Target: reactive intermediate/imine deaminase.

Target sequence: MKKAVIRTEKGFLSPSPLSQAVRAGGLIFISGQVPVDSKTRQVVSEEFAVQTRFVLESLKGIMDAAGGSLSQIVKTTVFLTDMSRFEEMNQIYREYFPEEPPARTCIGVKELPRKSQVEMEAIALE

Starting binder sequence: SEDEVALYQFKLLARIISEDAVKNAKSKEELKKALRDANSIKARFKAYNADISKEMLKEAIKAMEKAAEKIEKKLNS

All structures and binding outcomes described here are computed predictions, not measurements.

## Variant 1

The binder receives leucine in place of Glu2, lysine in place of Arg44 and methionine in place of Ile52. Glu2 rests against target Lys39, Arg44 hydrogen-bonds to the backbone of target Val44, and Ile52 has no stable target partner.

When modeled, these changes appear to enhance binding greatly, and the variant becomes the current lead. Leu2 stays against target Lys39, which binder Ala6 now meets and Met52 grazes, while Lys44 loses the backbone bond. Nonpolar packing around the target lysine's hydrocarbon stem may help, though no single change can be credited.

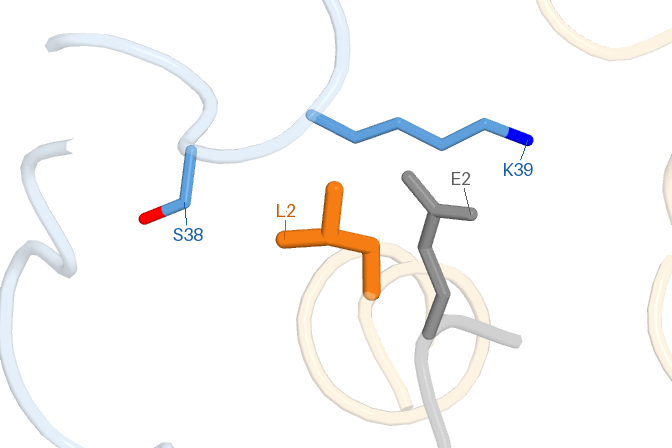
Leucine (orange) in place of binder Glu2 (gray), beside target Ser38 and Lys39 (blue). The close-ups each come from a single predicted structure, whose polar contacts are dashed; a bond that most other predictions lack is treated as absent in the text.

## Variant 2

The binder's first helix takes histidine in place of Val5, glutamate in place of Ile16 and tyrosine in place of Asp20. Val5 touches target Glu9 and Leu13, Ile16 covers target Val50, Arg53, Phe54 and Glu57, and Asp20 forms a salt bridge with that arginine.

Following these changes, predicted binding is far weaker. No reliable pose emerges, but burying a charge on the largely nonpolar patch beneath Ile16 is a plausible cost.

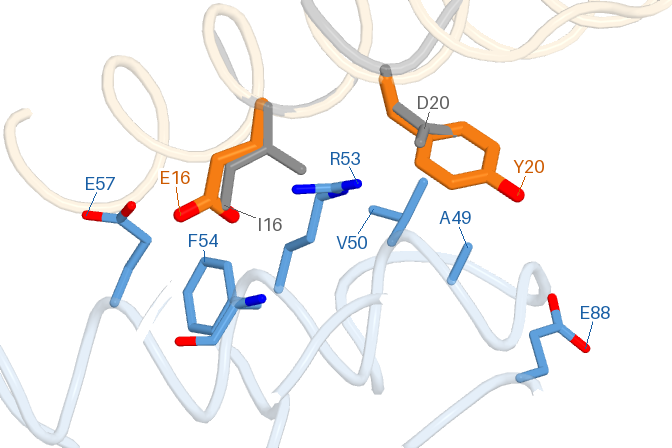
Glutamate in place of binder Ile16 and tyrosine in place of Asp20, overlaid on the earlier pose near target Val50, Arg53 and Phe54.

## Variant 3

This binder has isoleucine in place of Gln9, aspartate in place of Ile16, phenylalanine in place of Ile41 and aspartate in place of Asn49. Gln9 hydrogen-bonds to target Ser38, Ile16 covers the patch around target Phe54, Ile41 touches target Ser45, and Asn49 bonds to target Lys39.

Placed in the current lead, the set shifts predicted binding sharply for the worse. The pose is too uncertain to interpret, although position 16 is again charged and isoleucine cannot supply glutamine's side-chain hydrogen bonds.

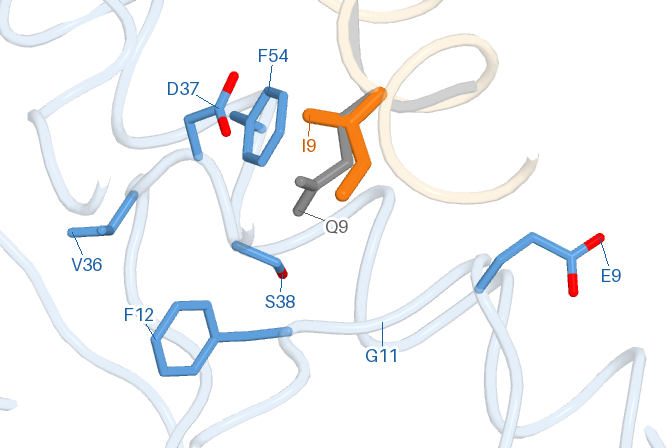
Isoleucine in place of binder Gln9, overlaid on the earlier pose near target Val36, Asp37, Ser38 and Phe54.

## Variant 4

The binder changes are tyrosine in place of Leu2, asparagine in place of Asp3, isoleucine in place of Leu13 and asparagine in place of Asp51. Leu2 touches target Lys39, both aspartates pair with its charge, and Leu13 lies against target Val44 and Phe54.

This combination is expected to bind much more loosely. Ile13 keeps both partners and Asn3 hydrogen-bonds to target Lys39, but Tyr2 and Asn51 only brush the target. Losing both salt bridges to the lysine probably contributes.

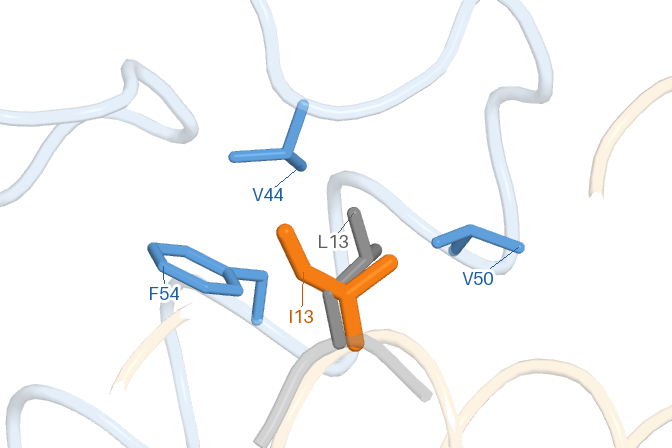
Isoleucine in place of binder Leu13, with target Val44, Val50 and Phe54.

## Variant 5

The binder takes glutamate in place of Leu2, lysine in place of Ile41, proline in place of Ala50 and lysine in place of Glu72. Leu2 contacts target Lys39 and Ile41 target Ser45, while the others make no lasting contact.

In the model, binding appears impaired. Glu2 and Lys41 only skim the target, and binder Ala6 and Leu13 lose target Lys39 and Phe54, respectively, suggesting generally looser packing.

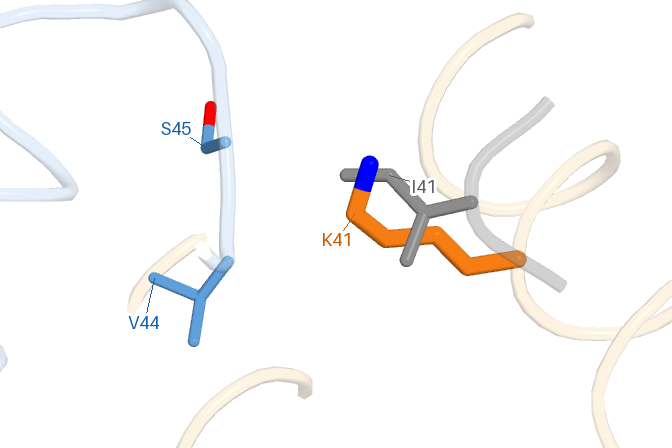
Lysine in place of binder Ile41, near target Val44 and Ser45.

## Variant 6

Here the binder carries asparagine in place of Asp3, alanine in place of Val5, glutamate in place of Asp37 and glutamate in place of Lys58. Asp3 pairs with target Lys39, Val5 touches target Glu9 and Leu13, and Asp37 sits near the like-charged target Glu47. Lys58, in the third helix, has no regular partner.

With these changes, the binder is predicted to bind more strongly and becomes the current lead. Asn3 hydrogen-bonds to target Lys39, Ala5 retains only target Glu9, and Glu37 bonds to target Ser45. Glutamate's extra reach may position its charge better, and the salt bridge at position 3 seems dispensable while binder Asp51 remains.

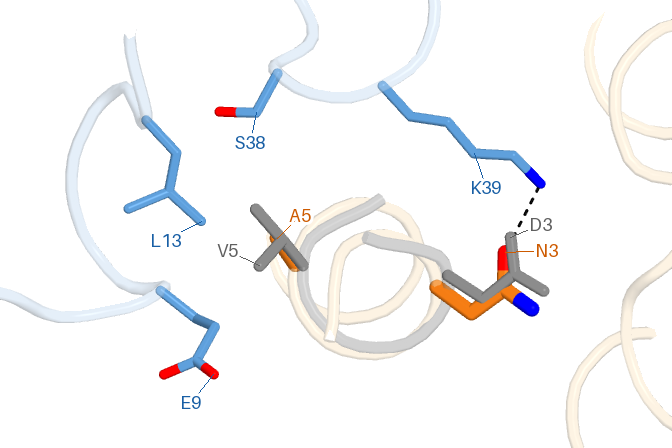
Alanine in place of binder Val5 and asparagine in place of Asp3, with target Glu9, Leu13, Ser38 and Lys39.

## Variant 7

The binder's first helix receives serine in place of Ala5, glycine in place of Ile17 and tyrosine in place of Asp20. The old residues contact target Glu9, Val50 and Arg53, respectively.

Introduced into the current lead, these changes shift predicted binding unfavorably. Ser5 bonds to target Ser38 and Tyr20 to target Glu47, but Gly17 loses contact, and the salt bridges to target Arg53 and Glu47 disappear. The new bonds apparently fail to compensate.

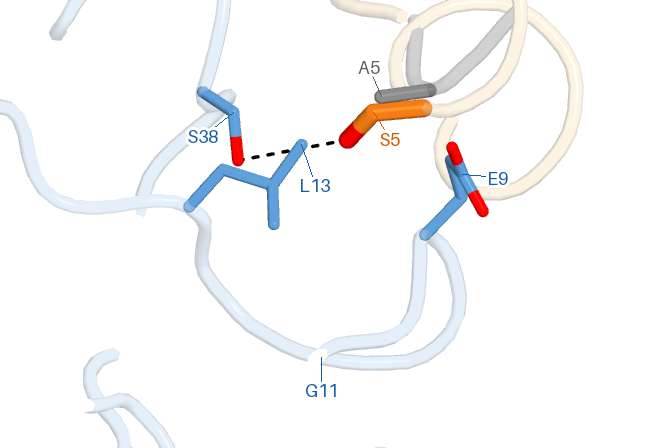
Serine in place of binder Ala5, with target Glu9, Leu13 and Ser38.

## Variant 8

This binder has glycine in place of Asn3, valine in place of Ile16 and asparagine in place of Asp51. Asn3 and Asp51 hold target Lys39, and Ile16 covers target Val50, Arg53 and Phe54.

For this set, the prediction is much looser binding. Gly3 and Asn51 release the lysine, and Val16, one carbon smaller, no longer reaches target Phe54. Either loss could account for the decline.

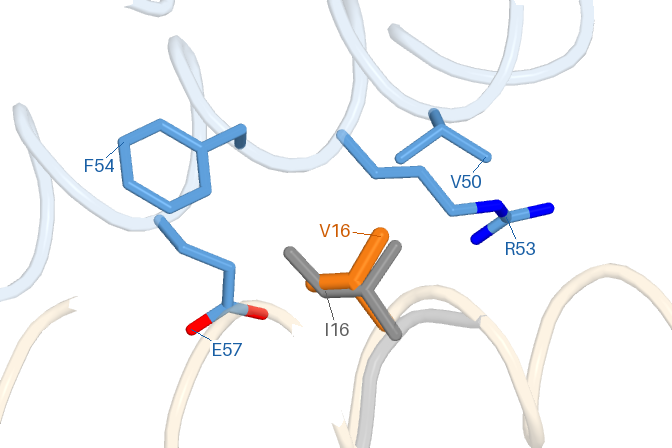
Valine in place of binder Ile16, with target Val50, Arg53 and Phe54.

## Variant 9

The binder changes are tyrosine in place of Leu2, asparagine in place of Tyr8, valine in place of Ile16 and valine in place of Glu37. Leu2 touches target Ser38 and Lys39, Tyr8 target Lys10, Ile16 the patch around target Phe54, and Glu37 target Ser45.

Modeled together, they appear to impair binding severely. Tyr2 moves to target Leu13, Asn8 scarcely reaches the target, Val37 loses the hydrogen bond, and Val16 again misses target Phe54. The damage is probably shared.

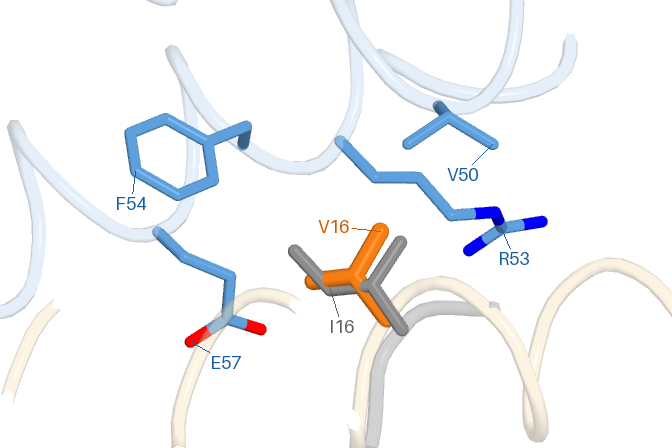
Valine in place of binder Ile16, facing target Val50, Arg53, Phe54 and Glu57.

## Variant 10

The binder takes aspartate in place of Tyr8, asparagine in place of Gln9 and valine in place of Ile41. Tyr8 rests on target Lys10, Gln9 bonds to the backbone of target Val36 and Ser38 and to that serine's side chain, and Ile41 grazes target Val44.

After these changes, computed binding is far weaker. Asp8 loses contact, Val41 behaves as before, and Asn9 touches target Phe54 without the hydrogen bonds. Asparagine seems too short to reach the target loop.

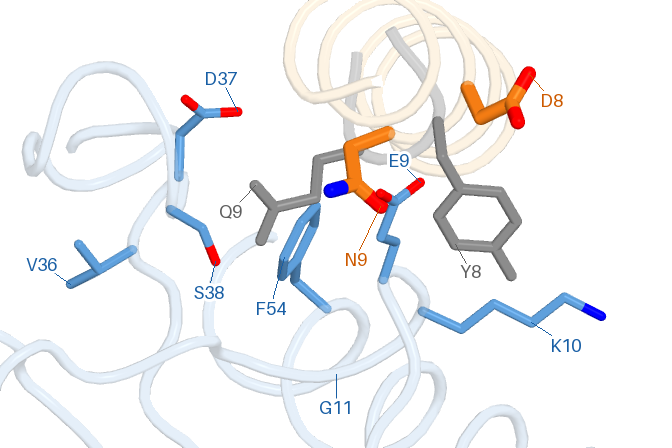
Asparagine in place of binder Gln9 and aspartate in place of Tyr8, with target Lys10, Val36, Ser38 and Phe54.

## Variant 11

This binder carries glycine in place of Ala6, histidine in place of both Asp20 and Asn24, and leucine in place of Tyr48. Ala6 touches target Lys39 and Tyr48 target Thr40. Asp20 pairs with target Arg53, which Asn24 only brushes.

Added to the current lead, the changes shift predicted binding favorably, and all are carried forward. Both histidines hydrogen-bond to target Arg53, and His20 also lies against it and target Ala49. Leu48 keeps target Thr40, while Gly6 loses contact. Rings that both pack and accept hydrogen bonds may suit this arginine better than a lone salt bridge.

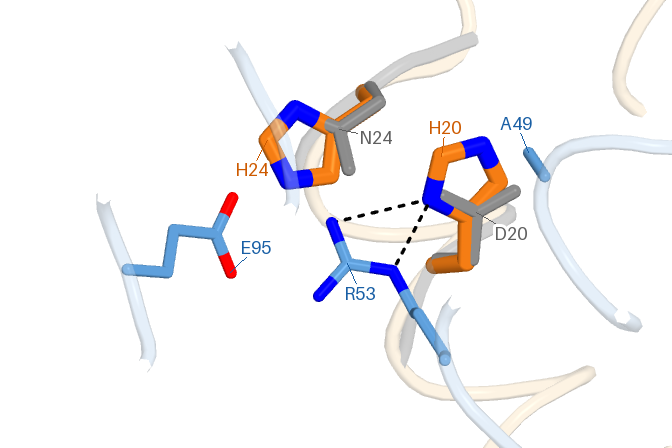
Histidines in place of binder Asp20 and Asn24, with target Ala49, Arg53 and Glu95.

## Variant 12

The binder receives aspartate in place of Glu4, arginine in place of Lys33 and threonine in place of Ser53. Glu4 lies near target Glu9, Lys33 pairs with target Glu47, and Ser53, in a loop, has no stable partner.

This version is expected to bind about as tightly as the current lead, which is retained. Asp4 still faces a like charge, Arg33 preserves the salt bridge, and Thr53 stays unengaged, so conserved chemistry likely explains the tie.

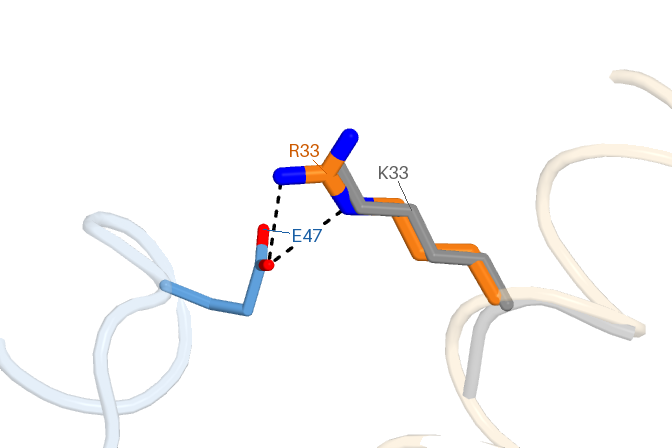
Arginine in place of binder Lys33, beside target Glu47.

## Variant 13

The binder changes are valine in place of Ala5, alanine in place of Gly6, aspartate in place of His20 and histidine in place of Glu37. Ala5 touches target Glu9, His20 target Ala49 and Arg53, and Glu37 target Ser45 and Glu47. Gly6 has no partner.

As modeled, the set appears to weaken binding. Val5 and Ala6 add packing and His37 keeps both partners. However, Asp20 trades the ring's contacts for a salt bridge, and binder Lys33 loses target Glu47, either of which may outweigh the gains.

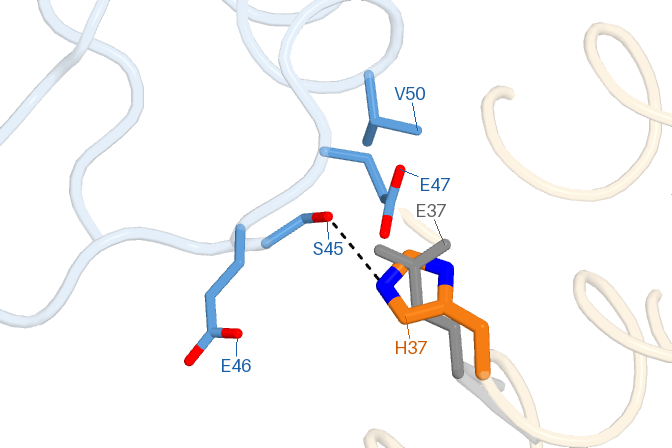
Histidine in place of binder Glu37, with target Ser45 and Glu47.

## Variant 14

This binder has glutamine in place of Ala5, isoleucine in place of Leu12, leucine in place of Ile41 and histidine in place of Asn49. Ala5 meets target Glu9, Leu12 target Phe54 and Glu57, and Asn49 target Lys39. Ile41 skims target Val44 and Ser45.

Following these changes, predicted binding is weaker. Gln5 bonds to target Glu9, Gly11 and Ser38 but may displace binder Gln9, which loses some of its own bonds. Ile12 gives up target Phe54, His49 switches to target Asp37, and Leu41 remains peripheral.

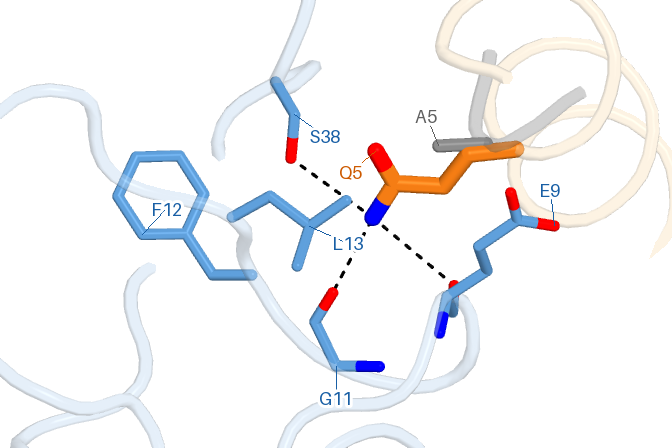
Glutamine in place of binder Ala5, with target Glu9, Gly11 and Ser38.

## Variant 15

The binder takes leucine in place of Asn3, valine in place of Tyr8, arginine in place of Glu37 and glutamine in place of Asn49. Both asparagines bond to target Lys39, Tyr8 touches target Lys10, and Glu37 meets target Ser45 and Glu47.

In the current lead, these changes push predicted binding steeply downward. Leu3 and Val8 still pack, but both hydrogen bonds to target Lys39 vanish. Arg37 pairs with target Glu47 as binder Lys33 lets go, so its salt bridge probably adds little.

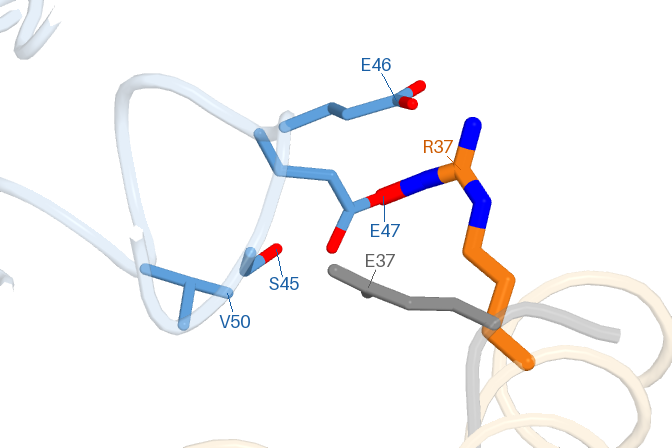
Arginine in place of binder Glu37, with target Ser45 and Glu47.

## Variant 16

Here the binder carries tryptophan in place of Tyr8, alanine in place of Leu12, arginine in place of Lys33 and valine in place of Leu48. Leu12 lies against target Phe54 and Glu57, and the others contact target Lys10, Glu47 and Thr40, respectively.

For this combination, looser binding is predicted. Ala12 loses both partners while the other new residues keep theirs, making the missing leucine bulk the likeliest cause.

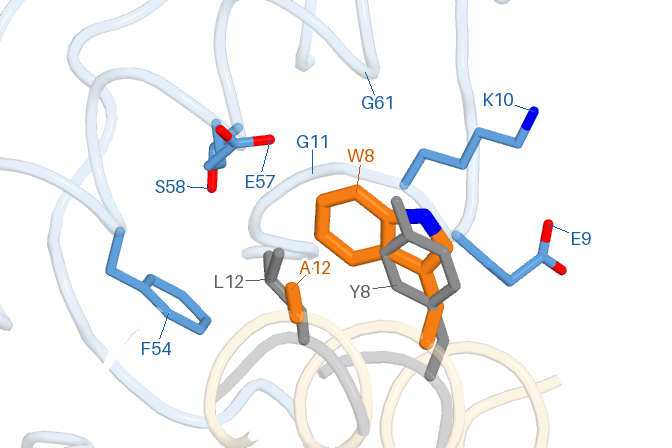
Tryptophan in place of binder Tyr8 and alanine in place of Leu12, with target Lys10, Phe54 and Glu57.

## Variant 17

The binder receives alanine in place of Leu2, leucine in place of Glu4, phenylalanine in place of Tyr8 and aspartate in place of Glu37. Leu2 touches target Lys39, Tyr8 target Lys10, and Glu37 target Ser45 and Glu47. Glu4 sits near target Glu9.

When modeled, these changes appear to impair binding greatly. Leu4 removes a like-charge pairing, Phe8 keeps its partner and Asp37 its hydrogen bond, but Ala2 hardly reaches the target. Binder Gln9 also loses target Val36 and Asp37. These modest losses do not fully explain so large a drop.

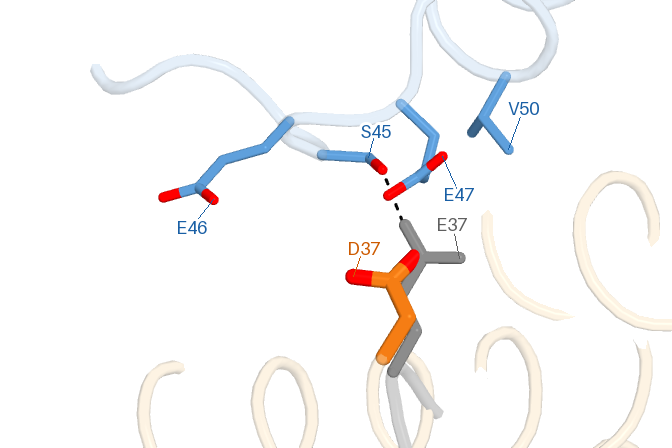
Aspartate in place of binder Glu37, with target Ser45 and Glu47.

## What the target wants

The best design is variant 11, which includes the changes from variants 1 and 6 and is predicted to bind far better than the start, with a confidently modeled interface.

Final binder sequence: SLNEAGLYQFKLLARIISEHAVKHAKSKEELKKALREANSIKAKFKALNADMSKEMLEEAIKAMEKAAEKIEKKLNS

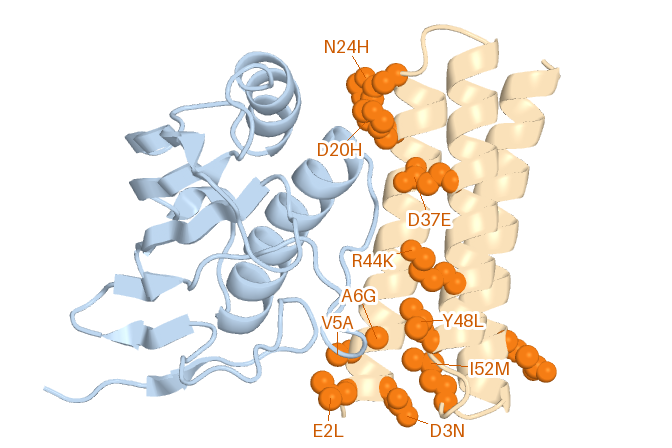
The final complex, with the target pale blue, the binder pale orange and side chains that differ from the start as orange spheres.

Every variant combines several changes, so preferences at single positions are inferences. The predictions favor an interface carried by the binder's first helix, with sizable aliphatic side chains at 12, 13, 16 and 17 covering target Val44, Val50 and Phe54. They also favor glutamine at 9, long enough to hydrogen-bond to target Val36 and Ser38, with a small alanine at 5 and tyrosine at 8 against target Lys10.

Around this core, the favored binder surrounds target Lys39 with nonpolar Leu2, hydrogen-bonding Asn3 and Asn49, and acidic Asp51. It offers His20 and His24 to target Arg53, Glu37 to target Ser45, and positive side chains at 15 and 33 to target Glu57 and Glu47, respectively.

The predictions argue against charging or shortening binder position 16, trimming 12 or 17, replacing Gln9, or leaving target Lys39 without an acidic partner. They also disfavor new hydrogen bonds gained at the expense of established contacts.